# Shaping a minibinder against glutaredoxin-2

A proline sits between the two active-site cysteines of mitochondrial glutaredoxin-2, the target of this design run. With a tyrosine on one side and another just beyond the neighboring cysteine, it forms a ring-rich patch at the start of a helix.

Target sequence: MGSQESLKKARTLIESEISKNKVQVFSKTYCPYCKMAKDALKAAGIDYNVMELDNRSDGSAIQDVLKEMTGARSVPRVFINGKCIGGGSETKALQVQGKLVQMVNAS

Starting design, an 86-residue minibinder: SREELRELLEQLREMRRQMREARRFLRRVRENGNGVEEEDEDAEEHDSLPDIRKYLTAEEIEELIEWLRRWMRRQRRRIRRIRRRL

Computed backbone of the complex, before any changes:
């Protein structure tokens, strides 16, 4: 499933999710850094949507497109207001700095 | 299947490795009051525990260790069920 069509479908899905949700996390259920990113968002009181890529047949295609879009294939990939803020380390750093809420509320 | 079993065992082995790293880090925090050591960034993959270590409190590390234990217990139960069917 690495065809041009599967990559186009994955891109459409990603773009839909990040436009529909103020905060979107692409994740895997067993990933400790994914848990840390979610905990940082929760600690800041921020609602987020999550897509667990290990539960999807198109998960690898989604990661390939995330690499093209953001420069990184690894999970977590965290988007706020349609813009990638990075992964688990970046999300936690912003939570510690008290900047997550202001990013979510920016328009 | 036997391939499913192998994949679960490998995931379990990796999580044990990460738990050992987390426990070592926690010990340094408790002994020195600061477990943070500046580390070189290694690769484009940002999944390693050392990258996030800089920002975790001792309590957060303890919570992570317990979460890893619970996850591993669930996988060990699943492995036992698969083995009984084989």
């Amino acid at each position: 499933m690495g065809s041009q069509e599967s990559l186009k479908k994955a891109r459409t899905l990603i773009e839909s999710e990040i436009s529909k949700n103020k905060v979107q996390v692409f994740s895997k259920t067993y990933c400790p850094y994914c848990k840390m990113a979610k905990d940082a968002l929760k600690a800041a009181g921020i609602d987020y949507n999550v897509m667990e890529l290990d539960n999807r047949s198109d998960g690898s295609a989604i990661q390939d497109v995330l690499k093209e879009m953001t420069g990184a294939r690894s999970v977590p990939r965290v988007f706020i207001n349609g813009k990638c803020i990075g992964g688990g380390s970046e999300t936690k750093a912003l939570q510690v700095q008290g900047k997550l809420v202001q990013m979510v509320n920016a328009s | 299947s036997r391939e499913e079993l192998r994949e679960l065992l490998e995931q379990l082995r990796e999580m044990r490795r990460q738990m050992r790293e987390a426990r070592r880090f926690l010990r340094r925090v408790r002994e020195n009051g600061n477990g943070v050591e500046e580390e070189d960034e290694d690769a484009e993959e940002h999944d390693s525990l050392p990258d996030i270590r800089k920002y975790l409190t001792a309590e957060e590390i303890e919570e992570l260790i317990e979460w890893l234990r619970r996850w591993m217990r669930r996988q060990r139960r699943r492995i036992r069920r698969i083995r009984r069917r084989l």

Nothing here is measured in a laboratory: every structure is predicted, and each effect is judged from the computed interface.

The starting binder meets the target through its first helix, a long loop and its third helix. These cover the target's Tyr30, Pro32, Tyr33 and Met36 and reach a second patch around Lys92. Each trial makes one mutation in the binder and compares it with the working design, the best one so far, which changes only when a mutation improves on it.

## Trial 1: Trp67→Asp

Trp67→Asp, in the third helix, is computed to be unfavorable. The tryptophan lies against the target's Tyr30, Cys31 and Lys35, whereas the variant cannot be placed reliably on the target. A short, charged side chain probably cannot replace the broad nonpolar face of the indole ring.

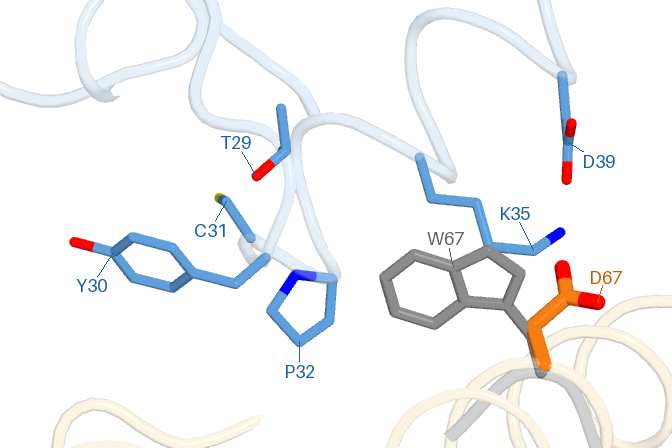
Trp67→Asp laid onto the earlier pose near target Tyr30, Cys31 and Lys35, with the old side chain gray, the new one orange and target residues blue. Dashes in these pictures mark polar contacts in a single prediction; the discussion ignores those that don't recur across predictions.

## Trial 2: Asp47→Glu

In the loop, Asp47→Glu comes out about neutral. Aspartate only grazes the target's Tyr33, Ser74 and Val75, and glutamate still brushes Tyr33 and Ser74. With the charge preserved and the contact so light, an extra methylene seems to matter little.

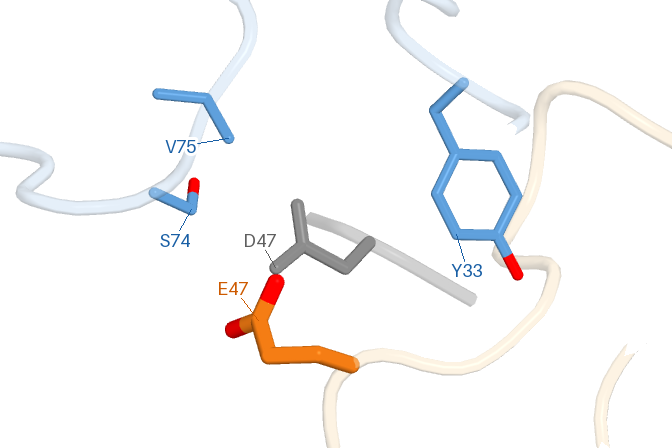
Asp47→Glu beside target Tyr33, Ser74 and Val75.

## Trial 3: Ile52→Tyr

The computed effect of Ile52→Tyr is unfavorable. This loop isoleucine nestles among the target's Tyr33, Met36, Gly88 and Ser89, and with tyrosine the model finds no dependable arrangement. A space that suits a compact, branched side chain may be too tight for a rigid ring.

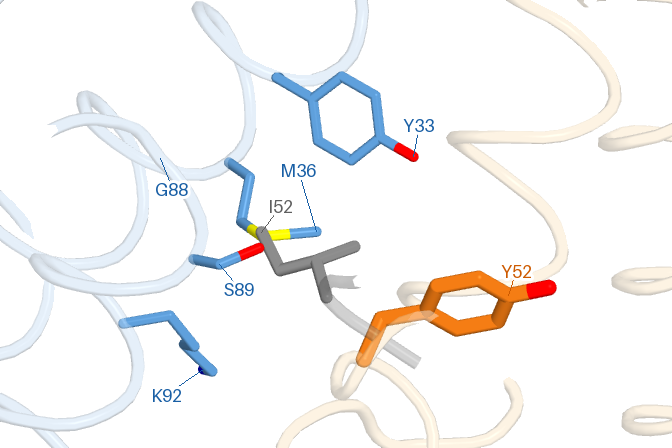
Ile52→Tyr among target Tyr33, Met36, Gly88, Ser89 and Lys92.

## Trial 4: Gln18→Arg

Gln18→Arg, in the first helix, is also computed to be unfavorable. Glutamine makes only glancing contact with the target's Pro32, yet the arginine variant has no convincing placement. Added length or positive charge could be responsible, but so faint a contact does not explain the result.

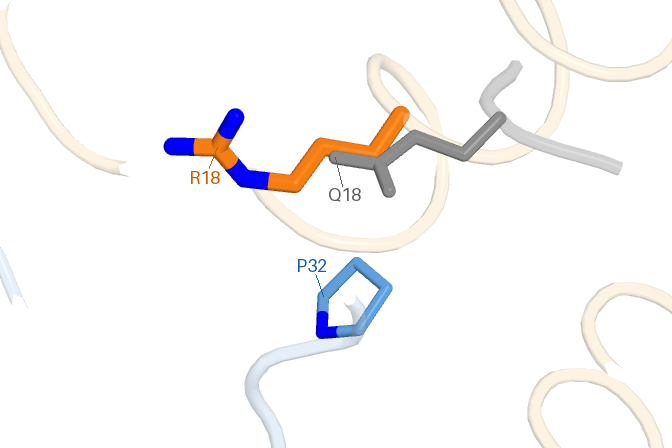
Gln18→Arg near target Pro32.

## Trial 5: Ile52→Trp

Returning to the loop, Ile52→Trp gives an unfavorable prediction. The isoleucine's fit between the target's Tyr33, Met36, Gly88 and Ser89 again gives way to an uncertain complex. Since tyrosine and tryptophan both fare poorly, bulk is a likelier cause than the tyrosine hydroxyl.

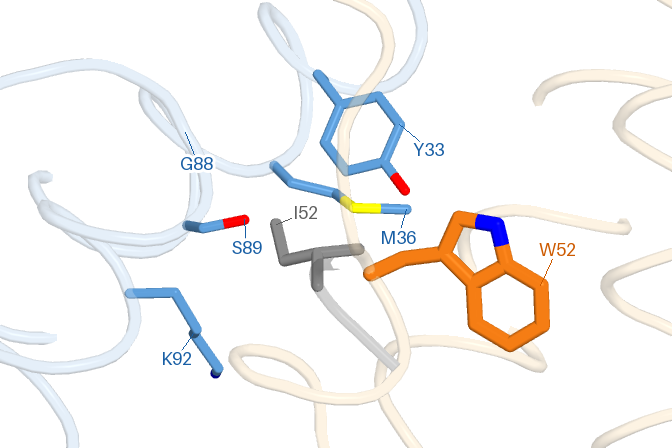
Ile52→Trp laid onto the earlier pose among target Tyr33, Met36, Gly88 and Ser89.

## Trial 6: Trp67→Leu

Trp67→Leu is computed to be unfavorable. Leucine is nonpolar and suits a helix, but the model cannot settle on a complex without the tryptophan across the target's Tyr30, Cys31 and Lys35. Taken with the aspartate result, this suggests that the position needs size and flatness as well as hydrophobicity.

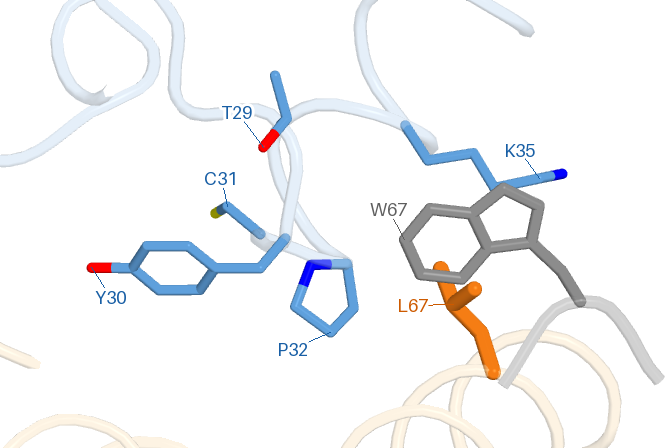
Trp67→Leu beside target Tyr30, Cys31, Pro32 and Lys35.

## Trial 7: Glu45→Asp

Shortening a loop side chain with Glu45→Asp makes no appreciable computed difference. Neither residue keeps a consistent contact with the target in this pose, and the charge is unchanged, so there is apparently little to gain or lose.

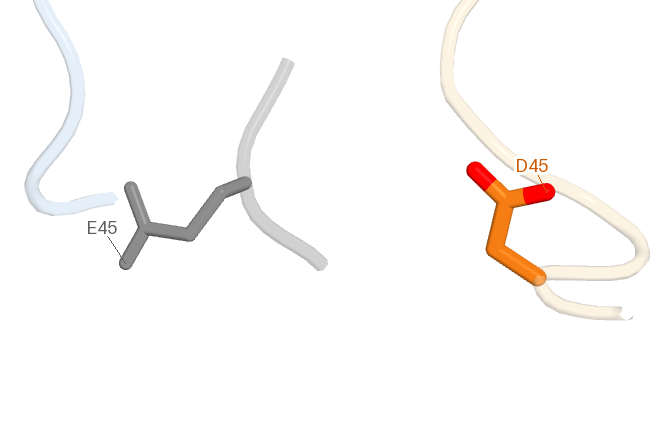
Glu45→Asp with the old binder laid onto the new pose and no target residue close enough to draw.

## Trial 8: Ser48→Ala

Ser48→Ala is computed to be roughly neutral. The backbone of this loop serine hydrogen-bonds to the target's Tyr33, while alanine has no lasting contact. Alanine has the same backbone groups, so the loop presumably shifts a little, and the bond appears dispensable.

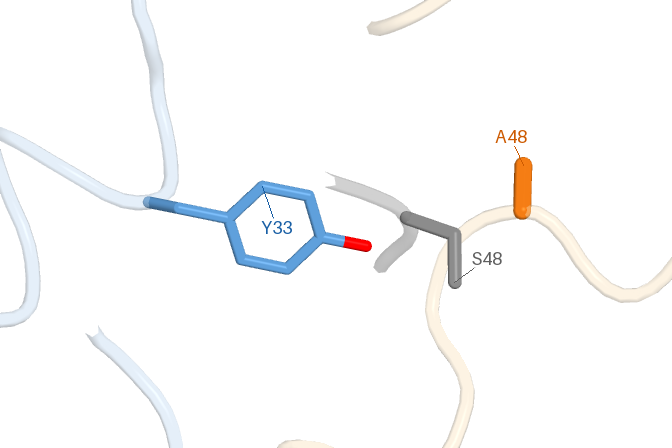
Ser48→Ala next to target Tyr33.

## Trial 9: Tyr55→Ile

For Tyr55→Ile, the calculation is unfavorable. The loop tyrosine rests on the target's Lys92 and Ala93, and the isoleucine variant is not confidently docked. An aromatic ring can lie along the hydrocarbon stem of a lysine, and isoleucine may lack the reach to cover the same surface.

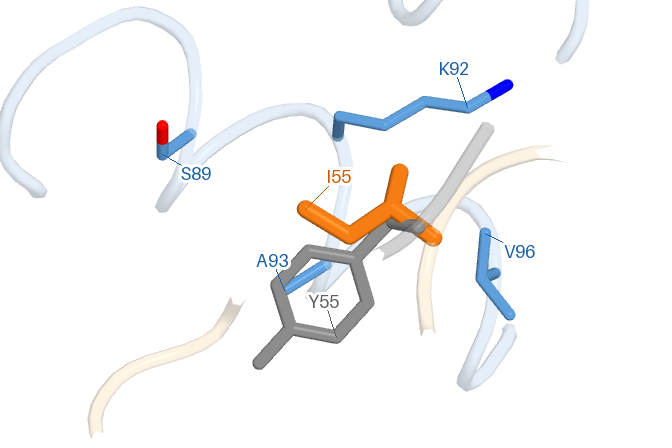
Tyr55→Ile near target Ser89, Lys92, Ala93 and Val96.

## Trial 10: Leu49→Phe

Leu49→Phe is computed to be unfavorable. This loop leucine leans on the target's Tyr33 and also hydrogen-bonds to it through the backbone. Phenylalanine leaves the placement of the binder in doubt. As at binder position 52, a ring may crowd a spot suited to an aliphatic side chain.

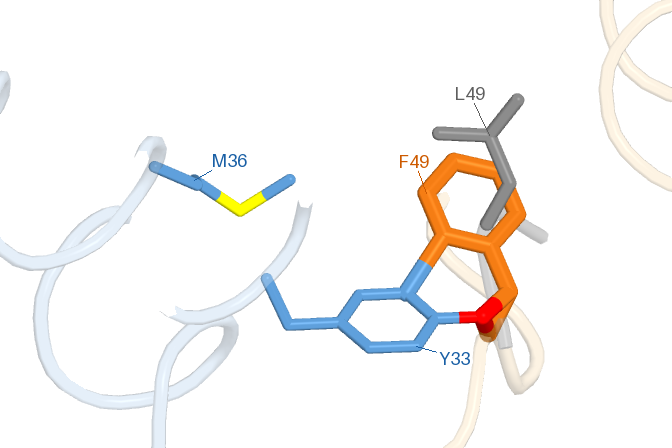
Leu49→Phe beside target Tyr33 and Met36.

## Trial 11: Asp47→Met

The prediction for Asp47→Met is unfavorable. Although aspartate only skims the target's Tyr33, Ser74 and Val75, methionine yields no trustworthy complex. Glutamate was tolerated, so the carboxylate may matter, perhaps to the shape of the loop, in a way these light contacts do not reveal.

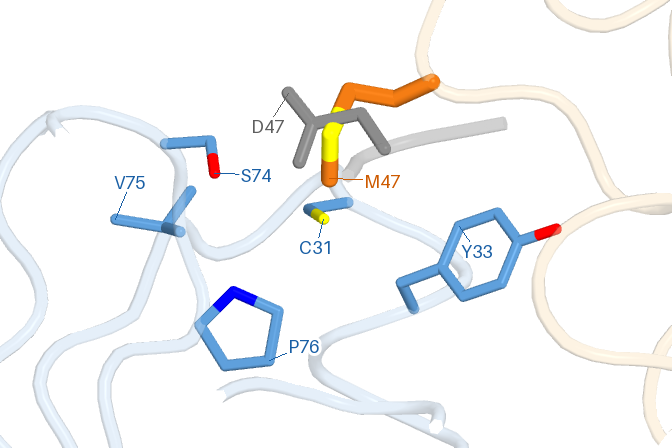
Asp47→Met laid onto the earlier pose near target Tyr33, Ser74 and Val75.

## Trial 12: Met15→Gln

Met15→Gln, in the first helix, is computed to be favorable. Methionine sat on the target's Pro32, while glutamine lies against Tyr30. The binder's Gln18 and Met19 join it there, and its Ala22 moves onto Pro32. Meanwhile, the backbone hydrogen bonds from binder Ser48 and Leu49 to target Tyr33 disappear.

The benefit probably comes from this reseating of the helix, with a more polar side chain at the target's tyrosine. Gln15 enters the working design.

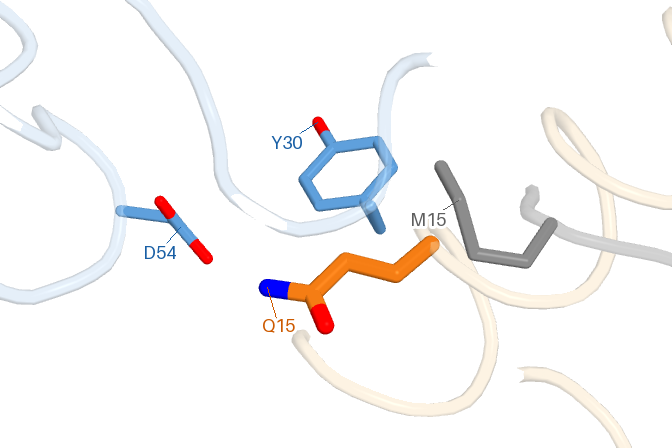
Met15→Gln near target Tyr30 and Asp54, with the old binder laid onto the new pose.

## Trial 13: Asp47→Phe

On this new background, Asp47→Phe is computed to be unfavorable. Aspartate now sits against the target's Gly87 and hydrogen-bonds to the backbone of Gly88 and Ser89, despite the like charge of Glu90 nearby. Phenylalanine cannot make those bonds and merely grazes target Tyr33.

Binder Ser48 regains its bond to that tyrosine, but Gln18 and Ala22 leave the target's Tyr30 and Pro32. All the variants at position 47 are consistent with a preference for an acidic side chain.

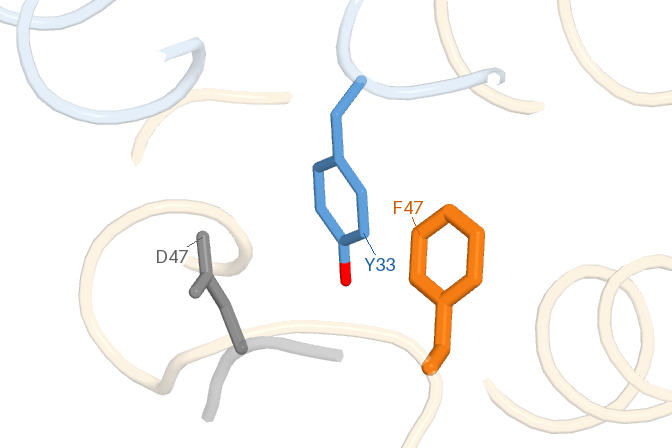
Asp47→Phe near target Tyr33, with the old binder laid onto the new pose.

## Trial 14: Trp67→Leu

Repeated with Gln15 in place, Trp67→Leu is computed to be strongly unfavorable. The tryptophan now covers the target's Pro32 as well as Tyr30, Cys31 and Lys35, and leucine again produces no reliable complex. The reseated first helix evidently cannot make up for losing the large ring.

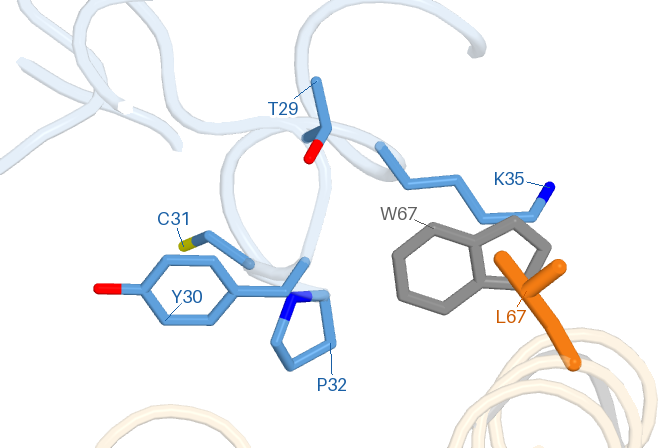
Trp67→Leu laid onto the earlier pose beside target Tyr30, Cys31, Pro32 and Lys35.

## Trial 15: His46→Phe

The loop mutation His46→Phe has a favorable computed effect. Histidine packed only against the target's Tyr33, but phenylalanine spreads across Tyr30, Cys31, Pro32 and Tyr33. A larger, nonpolar ring plausibly suits this surface of rings and sulfur better.

The first helix adjusts too. Binder Gln15, Met19 and Ala22 give up their contacts with target Tyr30 and Pro32, while binder Glu21 packs against and hydrogen-bonds to Tyr30. Binder Arg17 approaches the similarly charged target Lys28. Phe46 joins Gln15 in the working design.

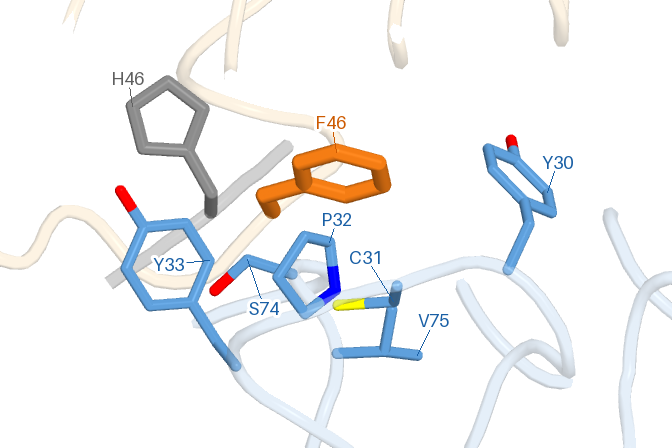
His46→Phe against target Tyr30, Cys31, Pro32 and Tyr33.

## Trial 16: Glu44→Leu

Glu44→Leu, in the same loop, is computed to be favorable. Glutamate lightly touched the target's Arg73 and Ser74, and leucine has no persistent partner, so direct contact does not explain the gain.

Elsewhere, binder Gln15 and Met19 return to target Tyr30, and Ala22 returns to Pro32. Binder Glu21 releases Tyr30, and Arg17 moves away from the target's Lys28. The mutation may act indirectly, through the conformation of the loop. The working design now carries Gln15, Leu44 and Phe46.

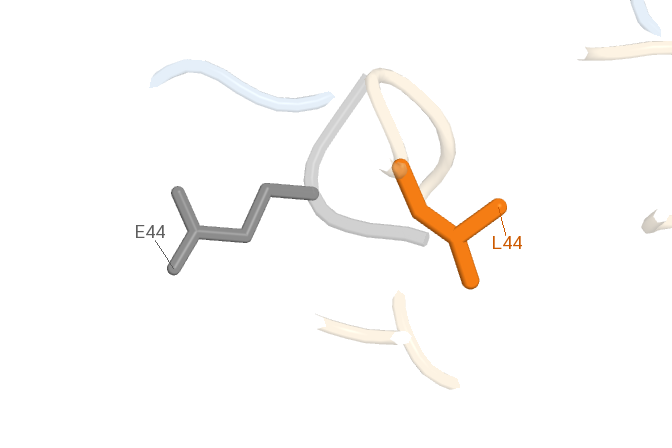
Glu44→Leu, with no target residue close enough to draw.

## Trial 17: Leu64→Tyr

In the third helix, Leu64→Tyr is computed to be unfavorable. Leucine fits against the target's Pro32, Lys35 and Met36. Tyrosine keeps the latter two and hydrogen-bonds to Asp39, but loses the proline.

Binder Gln15, Met19 and Ala22 lose their packing, Glu21 bonds to target Tyr30, Phe25 takes up target Pro32, and Arg17 again nears target Lys28. The new hydrogen bonds seem not to repay the disturbed fit.

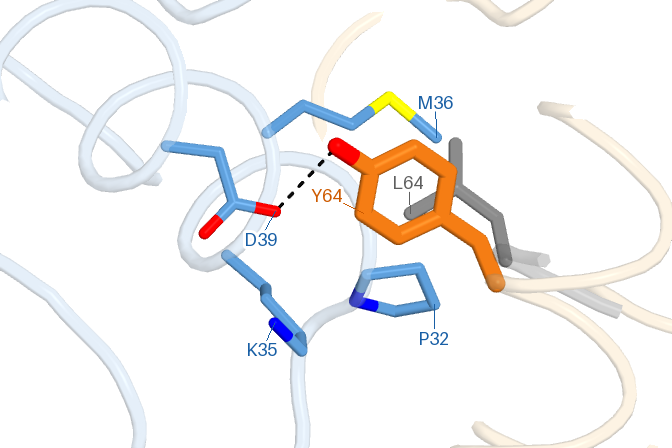
Leu64→Tyr among target Pro32, Lys35, Met36 and Asp39.

## Trial 18: Gln15→Arg

Gln15→Arg yields an unfavorable prediction. Glutamine rests on the target's Tyr30, whereas arginine finds no stable contact. Binder Met19 and Ala22 also disengage, and the salt bridge from binder Glu63 to target Lys35 is lost. Binder Glu21, Phe25 and Arg17 shift as in the previous trial.

Of methionine, glutamine and arginine, the uncharged polar residue fares best, so polarity alone does not appear to be enough.

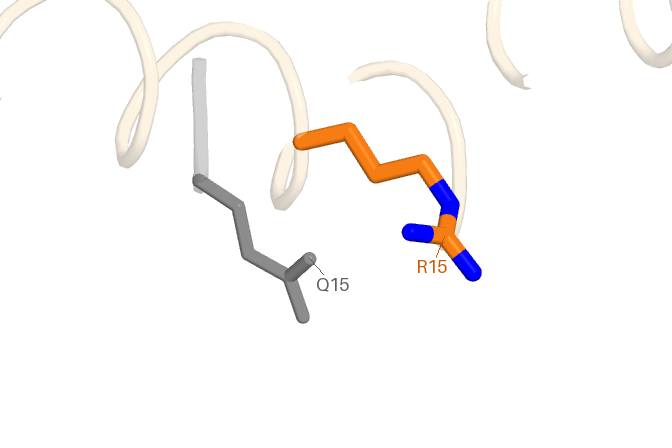
Gln15→Arg with the old binder laid onto the new pose and no target residue close enough to draw.

## Trial 19: Ser48→Pro

Ser48→Pro is computed to be unfavorable. Serine here only brushes the target's Ser89, and proline holds no contact. Binder Glu21, Phe25 and Tyr55 gain contacts with target Tyr30, Pro32 and Lys92, respectively, while Gln15, Met19 and Ala22 lose theirs.

Alanine was tolerated earlier, so proline's restricted backbone is a likelier cause than the missing hydroxyl. The rearrangement of the first helix is not a full explanation, since a similar shift accompanied the favorable His46→Phe.

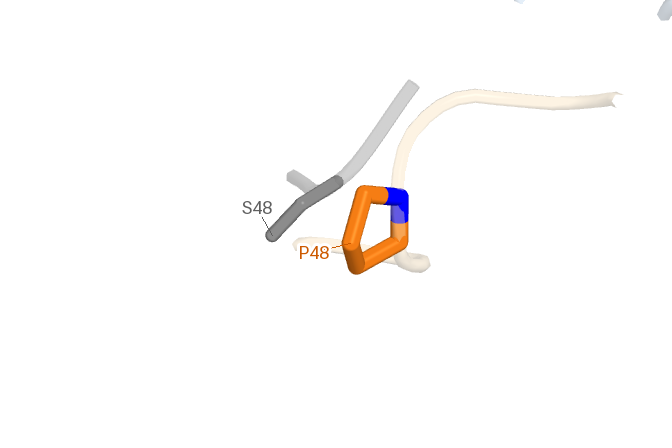
Ser48→Pro, with no target residue close enough to draw.

## The resulting design

The best design comes from trial 16 and combines Met15→Gln, Glu44→Leu and His46→Phe. It is computed to be far more favorable than the start, with a confidently predicted interface.

Final sequence: SREELRELLEQLREQRRQMREARRFLRRVRENGNGVEEEDEDALEFDSLPDIRKYLTAEEIEELIEWLRRWMRRQRRRIRRIRRRL

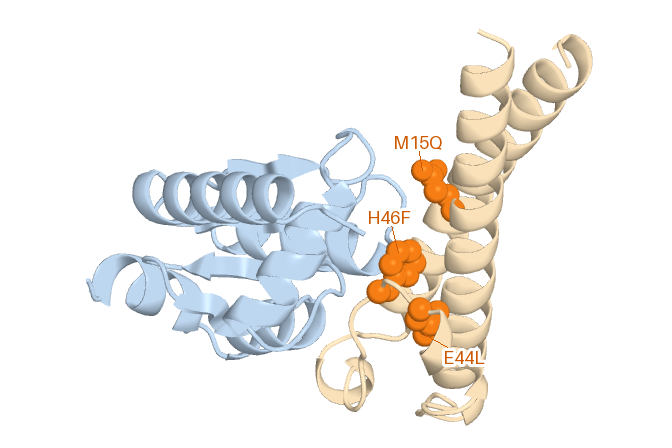
The whole final complex, with the target pale blue, the binder pale orange and the side chains that differ from the start as orange spheres.

## What this target wants from a binder

The predictions favor broad aromatic cover over the target's stretch from Tyr30 to Lys35. Binder Trp67 and Phe46 supply it, supported by Leu64, Leu68 and Trp71. On the first helix, uncharged Gln15, Gln18 and Met19 meet target Tyr30, while Ala22 and Leu26 lie by Tyr33.

Around the target's Tyr33 and Met36, they favor moderate aliphatic side chains: Leu49, Ile52 and Leu64. Binder Tyr55, which finishes against target Ala93 and Val96, does better than isoleucine. Leucine is preferred to glutamate at position 44, for reasons that remain unclear.

Acidic binder residues meet the target's basic rim. Asp47 forms a salt bridge with target Arg77 and hydrogen-bonds to Ser74 and the Val75 backbone. Glu45, initially out of contact, pairs with target Lys28 and Arg73, Glu60 with Lys92, and Glu63 with Lys35. No trial tests these final pairings directly, and binder Asp47 and Glu63 remain near the like charges of target Glu90 and Asp39.

The predictions argue against shrinking Trp67, putting aromatic rings at binder positions 49, 52 or 64, and making position 47 nonpolar. They also disfavor arginine at 15 or 18 and proline at 48. A ring is favored where it can spread across the target's Tyr30 and Pro32, while the neighboring aliphatic positions are expected to do better at their present size.